Side-chain replacements in a nanobody against an isochorismatase-like domain-containing protein

Target sequence: MKKQALVIIDIQNDITKNYKEIIGNINKAIAWAVGSNIHVIYIKHNNLSAGTRTFKPGTPGTELVSDMDIVSRNIFTKSKGNALTSEAFADFIKKNEICEFFIAGADAIACVKSTCYNMAKSGYTVHVLSDCITSYDKRKIDEMLQYYESKGCSVEKLSEIIGSTINPEC

Starting nanobody sequence: EVQLVESGGGLVQPGRSLTLSCAASGFTISDRLAGWYRQAPGKQRELVAAIRSEDILYADSVKGRFTISRDNAKNSIYLQMNSLRPEDTALYYCAALDKEEPGFYWGQGTQVTVSS

Predicted starting complex, target first:
């Protein structure tokens, strides 16, 4: 039935400064996705590396931020930058025959970058929602938007998507 | 028991106005994402307007013509639809975030038909 997904990457309590400004836009993307019969998927990063203090499994830091609306149970964990390395997420994609992704979250130069690249390389249609992603380093965002396009992704603002017809068939 | 009940739909001529109402019971609508969605025959459901705290979002096709609002005392949201057009013909649904379990509550819908 649903073959498209909004994927919200790493919007968790251990997000340091500068990520909060996109949460309002992400909530708008969620409202849109619900109306468009699109899966809403939350990716949680779990940092398994010794000697680090952020995103540690079982801590409040790994929880999704409370200001973000949770509209589905599709919450999948990963420990690497590329979200497709999450077996549960990969199984969900296969089971639902998902072929088209709308990407939100952070960081534009890290997990978003790796996930978008690998999705495009794997043959998925990828839309990066430019007002729903951010970086710790804001100056790198324009460069990353060009990078995503160079890898076969579309880059669009949420306002450009809301009026679009979603083809349920892929 | 949780309910969303829409009202105010009907048949109107192009250029006229309607107000849709959505009354919520069993939960507080003002502390969460809530909104109006519509589905025309043979088309996918689409967002019309959503409200969350102070943030409001409109579909481009209705911006400037439709206004979403809420009344906390009546636990209700409204959709003021001005300058109605035939393409606004659809079944209009009220929806609100379910804060107990991930998902949305949905009303059964109210029909709006814009025709000469």
């Amino acid at each position: 039935m649903k073959k498209q997904a909004l994927v919200i990457i790493d919007i968790q309590n251990d997000i340091t400064k500068n990520y909060k400004e996109i949460i309002g836009n992400i909530n708008k993307a969620i409202a849109w996705a619900v109306g468009s019969n699109i899966h809403v998927i939350y990716i949680k990063h779990n940092n398994l590396s010794a000697g680090t203090r952020t995103f540690k499994p079982g801590t409040p830091g790994t929880e999704l931020v409370s200001d973000m609306d949770i509209v589905s149970r599709n919450i999948f964990t990963k420990s690497k930058g590329n979200a497709l390395t999450s077996e549960a997420f990969a199984d969900f994609i296969k089971k639902n025959e998902i072929c088209e992704f709308f990407i939100a979250g952070a960081d534009a130069i890290a997990c978003v970058k790796s996930t978008c690249y690998n999705m495009a390389k794997s043959g998925y249609t990828v839309h990066v929602l430019s007002d729903c992603i951010t970086s710790y380093d804001k100056r790198k965002i324009d460069e990353m938007l060009q990078y995503y396009e160079s890898k076969g992704c579309s880059v669009e603002k949420l306002s450009e998507i809301i009026g679009s017809t979603i083809n349920p068939e892929c | 028991e949780v309910q969303l009940v829409e009202s105010g739909g009907g048949l109107v001529q192009p250029g006229r106005s309607l107000t849709l109402s959505c009354a919520a019971s069993g939960f507080t609508i003002s502390d969460r994402l809530a909104g109006w969605y519509r589905q025309a025959p043979g088309k996918q459901r689409e967002l019309v307007a959503a409200i969350r705290s102070e943030d409001i979002l409109y579909a481009d096709s209705v911006k400037g013509r439709f206004t979403i609002s809420r009344d906390n005392a009546k636990n209700s949201i409204y959709l003021q639809m001005n300058s109605l057009r035939p393409e606004d013909t659809a079944l209009y649904y009220c929806a609100a975030l379910d804060k107990e379990e991930p998902g949305f509550y949905w009303g059964q819908g109210t029909q709006v038909t814009v025709s000469s």

The site on this isochorismatase-like protein comprised a helix face from Gly24 to Gly35, a loop from Ser66 to Arg73, and a stretch near the C-terminus around Ile162. The binder's framework residues Tyr37, Arg45 and Trp106 met the helix, CDR3 lay along the loop, and Leu33 of CDR1 and Arg52 of CDR2 reached both. Residues are numbered sequentially along each chain, not by an antibody scheme.

All structures and binding outcomes here were computed, and none was measured in an assay. Each trial was built on, and compared with, the best design so far, called the reference.

1. With P102Q, the binder was predicted to hold the target about as tightly, and the reference stood. Pro102 in CDR3 had rested against target Ile70, Ser72 and Arg73. Glutamine gave up Arg73 but added a hydrogen bond between its backbone and that of Ser72, plausibly an even trade.

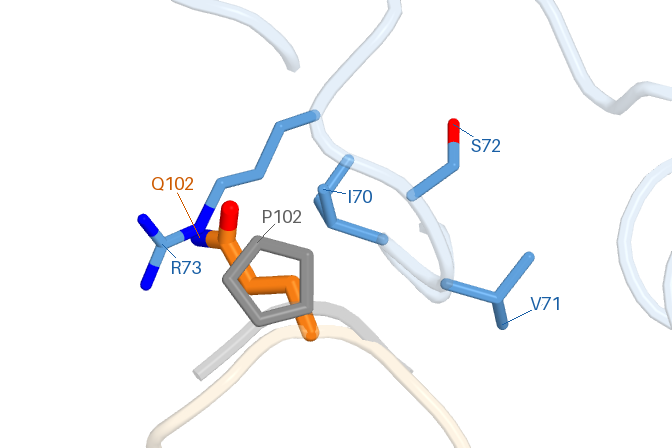
P102Q beside target Ile70, Ser72 and Arg73, with the old side chain gray, the new one orange and target residues blue. Only one of the repeated predictions is pictured each time, with dashes for its possible hydrogen bonds; some don't hold up in repeat predictions, and the text doesn't count them.

2. With A59F in place, the binder was predicted to underperform the reference. Ala59 in CDR2 had only grazed target Ile162, whereas phenylalanine lay against Ile162 and Gly163. Elsewhere, binder Leu47 reached target Ala31 and binder Arg52 left target Asn27. The added bulk may have disturbed the neighboring fit.

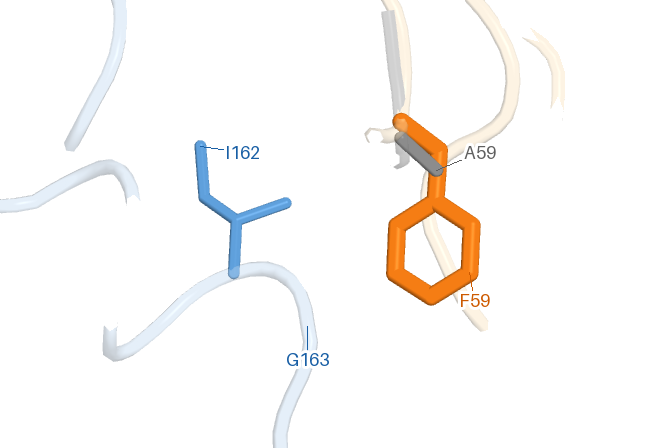
A59F beside target Ile162 and Gly163.

3. Once P102L was in the sequence, computed affinity was lower. Leucine touched target Ile70, Ser72 and Arg73, as proline had. Binder Glu101 gained a backbone hydrogen bond to Arg73, while binder Tyr37 lost touch with target Val34. The local contacts did not explain the decline.

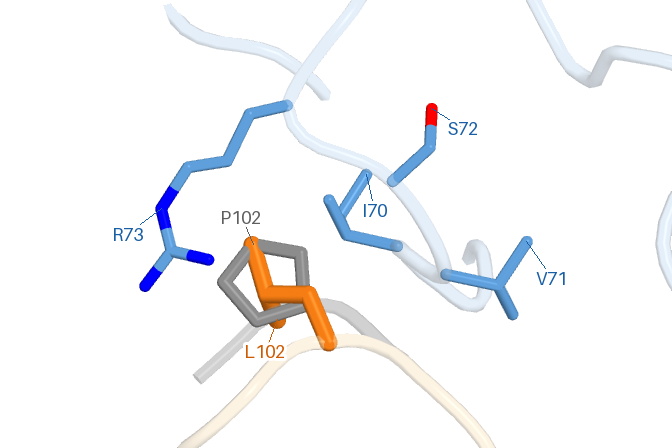
P102L beside the target loop from Ile70 to Arg73.

4. L97D in the binder was expected to lower affinity sharply. Leu97 in CDR3 had leaned on target Asp69 and Val71, and with aspartate the binder could not be placed reliably. A carboxylate close to Asp69 would probably be repelled, although there was no dependable structure to confirm this.

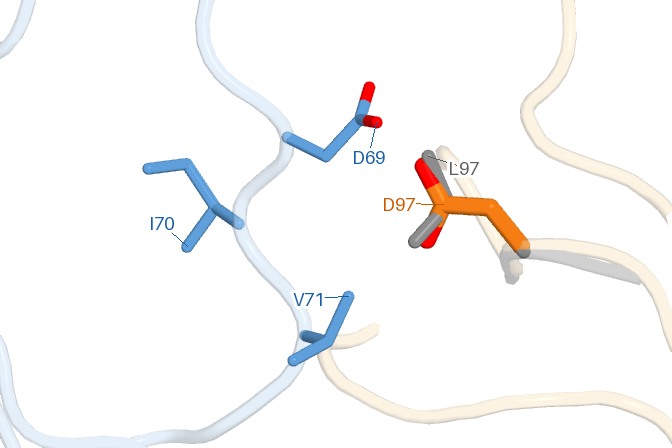
L97D with target Asp69, Ile70 and Val71.

5. Consider A59Y, which greatly worsened predicted binding. Like phenylalanine, tyrosine reached target Ile162 and Gly163, and this time binder Pro102 exchanged target Ile70 for Val71. Both rings made more local contact than alanine and fared worse, suggesting that this position was poorly suited to a large aromatic group.

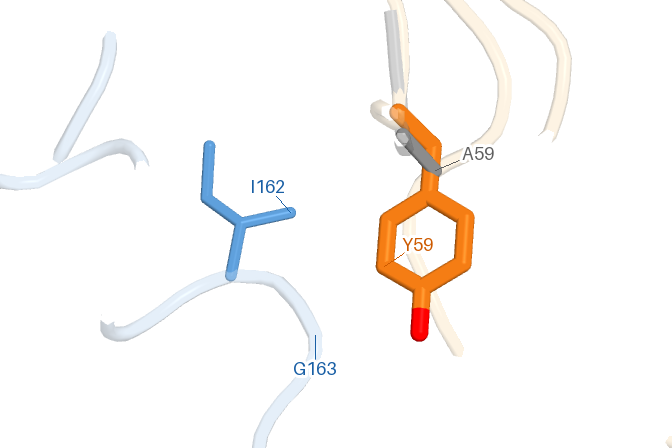
A59Y beside target Ile162 and Gly163.

6. With L57S/E101D, the modelled binder held the target less tightly. In CDR2, Ser57 kept leucine's contact with target Lys28 but lost Ile162. In CDR3, Asp101 preserved the salt bridge to target Arg73. Binder Leu47 and Pro102 gained target Trp32 and Val71, respectively, while binder Tyr37 lost Val34. The missing hydrophobic contact at position 57 was a plausible cause, but neither replacement was tried alone.

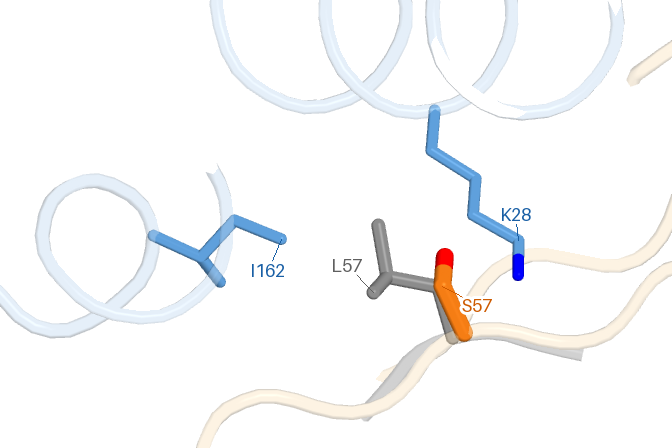
L57S beside target Lys28 and Ile162.

7. With D55H in place, the binder was predicted to fall short of the reference. Asp55 in CDR2 had only brushed target Gly24 and Lys28, and histidine found no lasting partner. A negative charge near Lys28 may have helped even without a direct salt bridge.

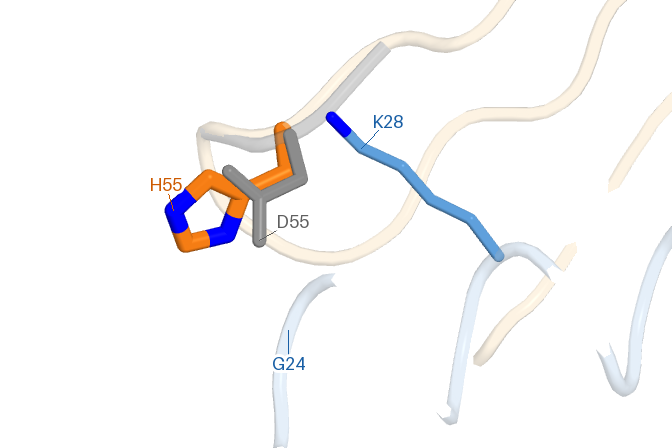
D55H near target Gly24 and Lys28.

8. Once R52K was in the sequence, predicted affinity dropped. Lysine retained the salt bridge to target Asp69 and the hydrogen bond to the backbone of Asp67, but no longer touched Asn27. Positive charge alone thus seemed insufficient, and arginine's longer reach and flat guanidinium group probably spanned helix and loop better.

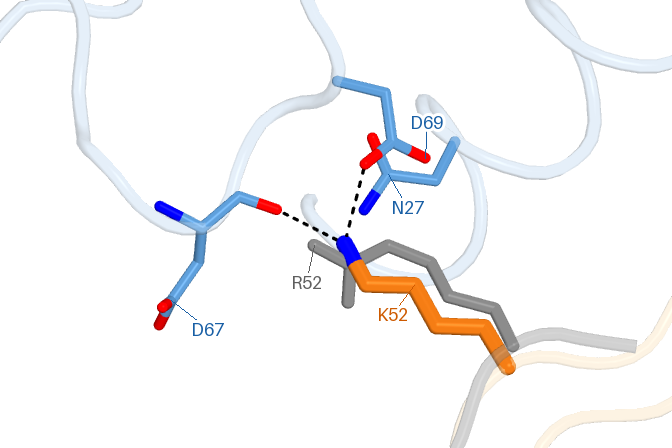
R52K among target Asn27, Asp67 and Asp69.

9. L57F in the binder was expected to reduce affinity. Phenylalanine stayed against target Lys28 but traded Ile162 for Ala31, which binder Leu47 also reached. As with serine, loss of Ile162 accompanied a decline, hinting that leucine's shape mattered as well as its hydrophobicity.

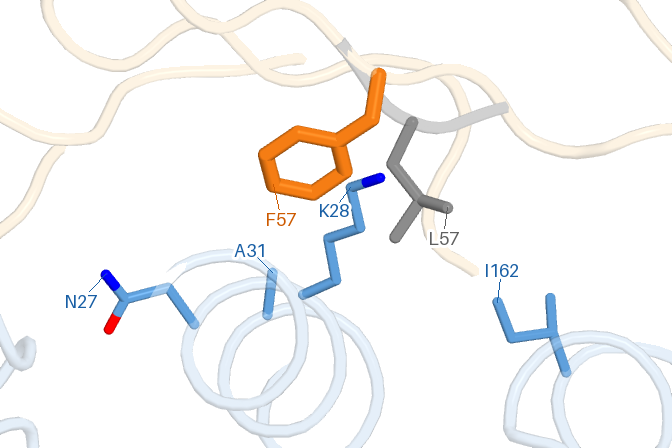
L57F with target Asn27, Lys28, Ala31 and Ile162.

10. Consider D55L, which made computed binding far worse. Leucine settled against target Gly24 but lost aspartate's faint contact with Lys28, and binder Tyr37 parted from target Val34. Both replacements of Asp55 removed its charge and both lost ground, consistent with a preference for a small acidic residue here.

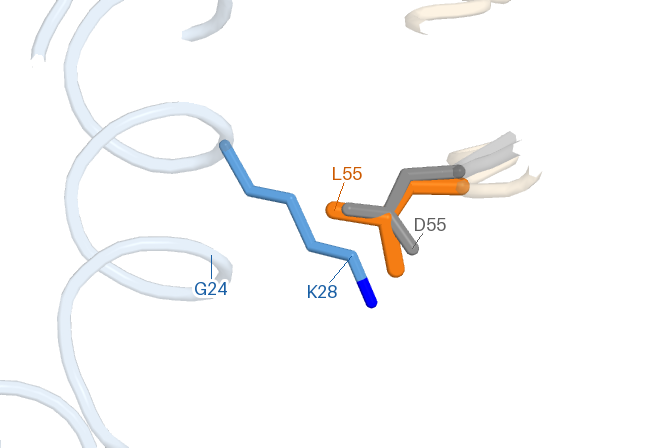
D55L near target Gly24 and Lys28.

11. With L57I/P102G, the binder was predicted to bind much less tightly. No reliable arrangement of the complex emerged, so the fate of the old contacts, Leu57 with target Lys28 and Ile162 and Pro102 with the target loop, was unknown. Isoleucine branches closer to the backbone than leucine, and glycine is far more flexible than proline. Either change, or both, could have been responsible.

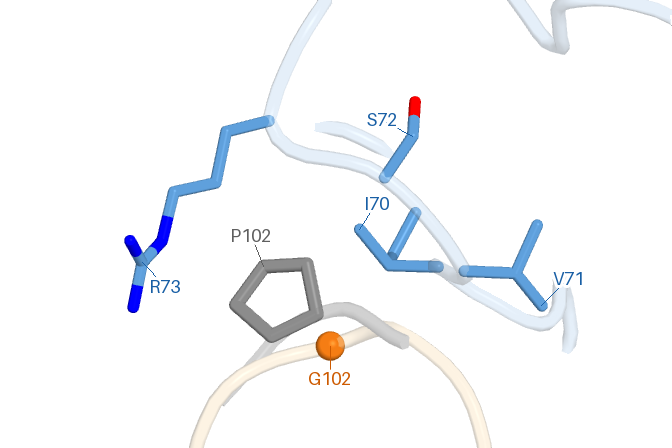
P102G with the target loop from Ile70 to Arg73.

12. With G103A in place, the binder was predicted to outbind the reference, and it became the new one. Gly103 in CDR3 had shared a backbone hydrogen bond with target Val71, whereas alanine made no persistent contact. Binder Arg32 gained a hydrogen bond to the backbone of target Ser66, but binder Arg45 lost its bond to target Val34, and binder Pro102 left target Ser72. These contacts did not readily explain the gain. Alanine may have steadied CDR3 by restricting its backbone.

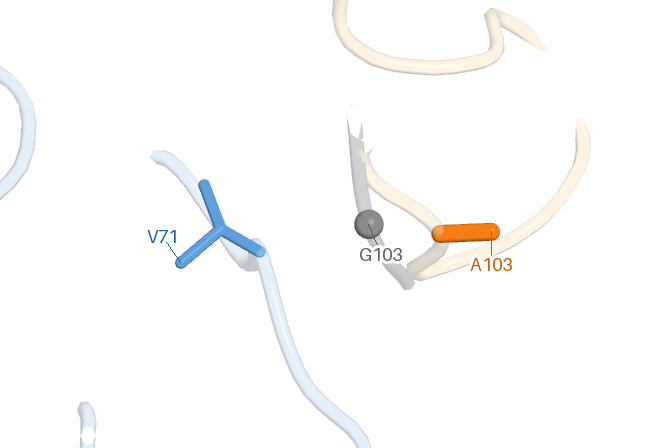
G103A beside target Val71.

13. Once L33K was in the sequence, computed affinity was far lower. Leu33 had rested on target Ala31. Lysine instead formed a salt bridge with target Asp69, and the binder shifted on the site. Despite some new contacts, binder Arg32, Tyr37 and Arg52 lost their hydrogen bonds to the target backbone at Ser66, Ala31 and Asp67, respectively. The new charge pair apparently could not make up for a hydrophobic anchor and the bonds around it.

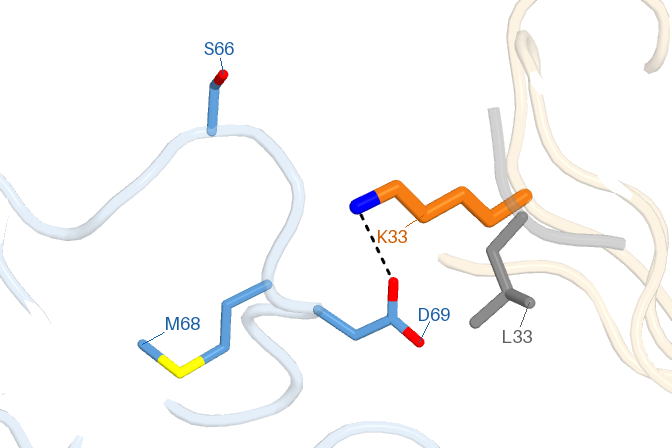
L33K near target Ser66, Met68 and Asp69, with the old binder laid onto the new pose.

14. L97N/P102R in the binder was expected to raise affinity, and both replacements joined G103A in the reference. Asn97 kept leucine's contact with target Val71 and added a hydrogen bond to the backbone of Ile70. Unlike the aspartate tried earlier, its neutral amide could donate hydrogen bonds without repelling target Asp69. Arg102 kept target Ile70 and Arg73, reached Ile75, and paired its backbone with that of Ser72. Binder Glu101 gained a backbone bond to Arg73, and binder Lys99 took over from Arg32 in bonding to target Ser66. Because the replacements came together, neither could be credited alone.

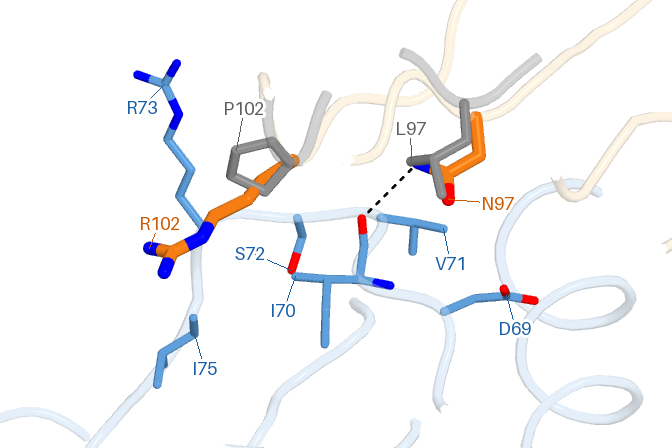
L97N/P102R along target Asp69 to Arg73 and Ile75.

15. Consider R102L, which weakened predicted binding. Leucine still touched target Ile70 and Arg73 but lost Ile75 and the backbone bond to Ser72. The salt bridge from binder Glu101 to Arg73 also went, as did the links from binder Gln44 to target Ile166 and from binder Arg45 to target Gly35. Leucine had now trailed both proline and arginine, perhaps because its branched shape fitted this loop poorly.

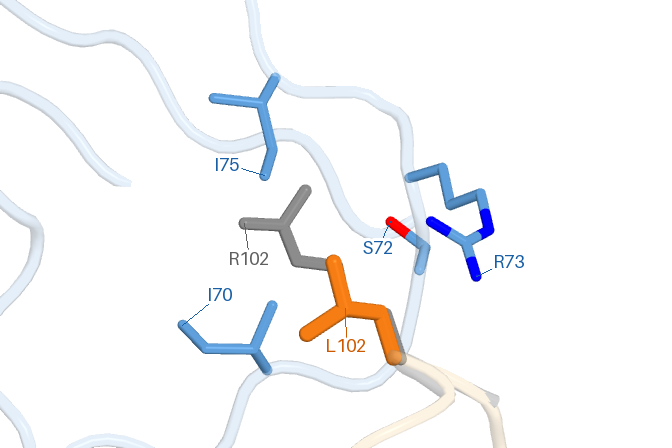
R102L beside target Ile70, Ser72, Arg73 and Ile75.

16. With R102M, the modelled binder held the target about as tightly, and the reference kept Arg102. Methionine lost target Ile75, as leucine had, but preserved the backbone bond to Ser72 along with the Ile70 and Arg73 contacts. This suggested that a long, unbranched side chain compatible with the backbone pairing mattered more than positive charge or reaching Ile75.

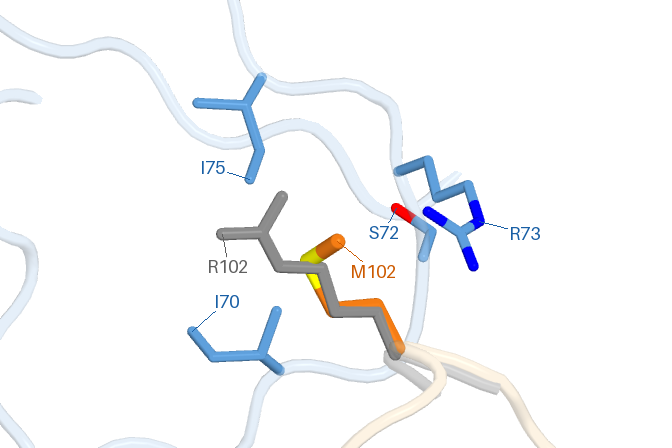
R102M beside target Ile70, Ser72, Arg73 and Ile75.

17. With R32S in place, the binder was predicted to surpass the reference, and the replacement was carried forward. Arg32 in CDR1 had been left without a stable partner, and serine itself only skimmed target Asp69. Its neighbor Leu33, however, gained a contact with target Ile30 and a backbone hydrogen bond to Asp69, while binder Arg52 replaced Lys99 in bonding to the backbone of target Ser66. Binder Tyr37 and Gln44 lost contacts with target Val34 and Ile166, respectively. The smaller side chain may have let nearby residues settle more closely onto the target.

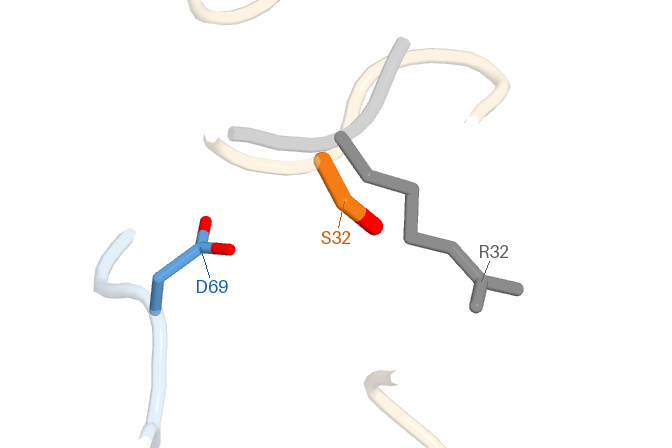
R32S near target Asp69.

18. Once L33P was in the sequence, predicted affinity fell steeply. Proline still touched target Asp69 but lost Ile30, Ala31 and the backbone hydrogen bond, as might be expected of a compact residue with no amide hydrogen. Binder Arg52 also lost its bond to target Ser66 and its close fit against Asp67, and binder Asn97 lost a hydrogen bond to Asp69. As with lysine, the disruption spread beyond position 33.

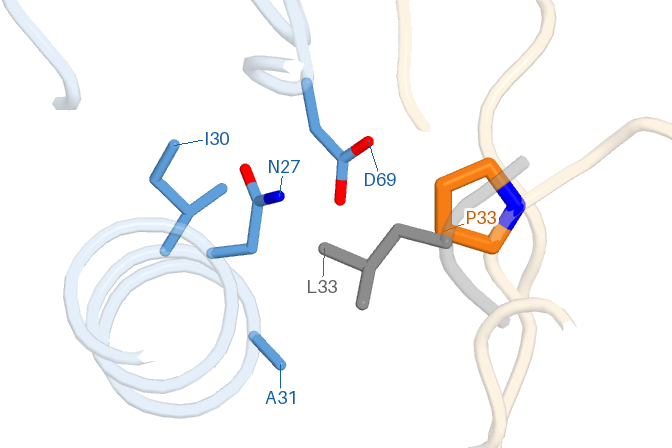
L33P among target Asn27, Ile30, Ala31 and Asp69.

The best design overall came from trial 17 and carried R32S/L97N/P102R/G103A. It was predicted to bind far better than the starting nanobody, and its interface was modelled with confidence.

Final nanobody sequence: EVQLVESGGGLVQPGRSLTLSCAASGFTISDSLAGWYRQAPGKQRELVAAIRSEDILYADSVKGRFTISRDNAKNSIYLQMNSLRPEDTALYYCAANDKEERAFYWGQGTQVTVSS

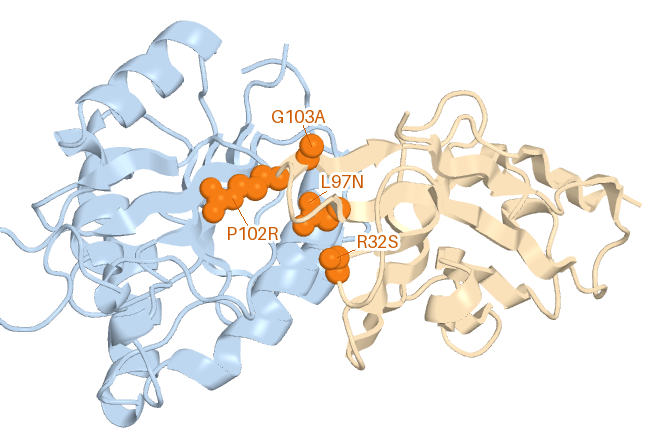
The final complex, with the target pale blue, the binder pale orange and the side chains that differ from the start shown as orange spheres.

Against this target, the predictions favored hydrophobic cover for the helix and hydrogen-bonding partners for the loop. On the helix, binder Leu33 covered target Ile30 and Ala31, and binder Leu57 spanned target Lys28 and nearby Ile162. The binder's aromatic Tyr37, Phe104 and Trp106, which were never varied, lay over target Val34 and Gly35, while framework Gln44 and Arg45 bonded to the target backbone. On the loop, target Asp69 was the hub, engaged by binder Arg52, the neutral amide of Asn97 and the backbone of Leu33. An acid at binder position 101 paired with target Arg73, and arginine or methionine at 102 allowed backbone pairing with target Ser72.

Around these contacts, the predictions favored small binder residues: serine at 32, aspartate at 55, and alanine at 59 and 103. They disfavored lysine or proline at 33, lysine at 52, histidine or leucine at 55, the aromatic rings tried at 57 and 59, aspartate at 97, and leucine at 102. An added contact was no guarantee of better predicted binding, so each replacement was best judged by its effect on the whole interface.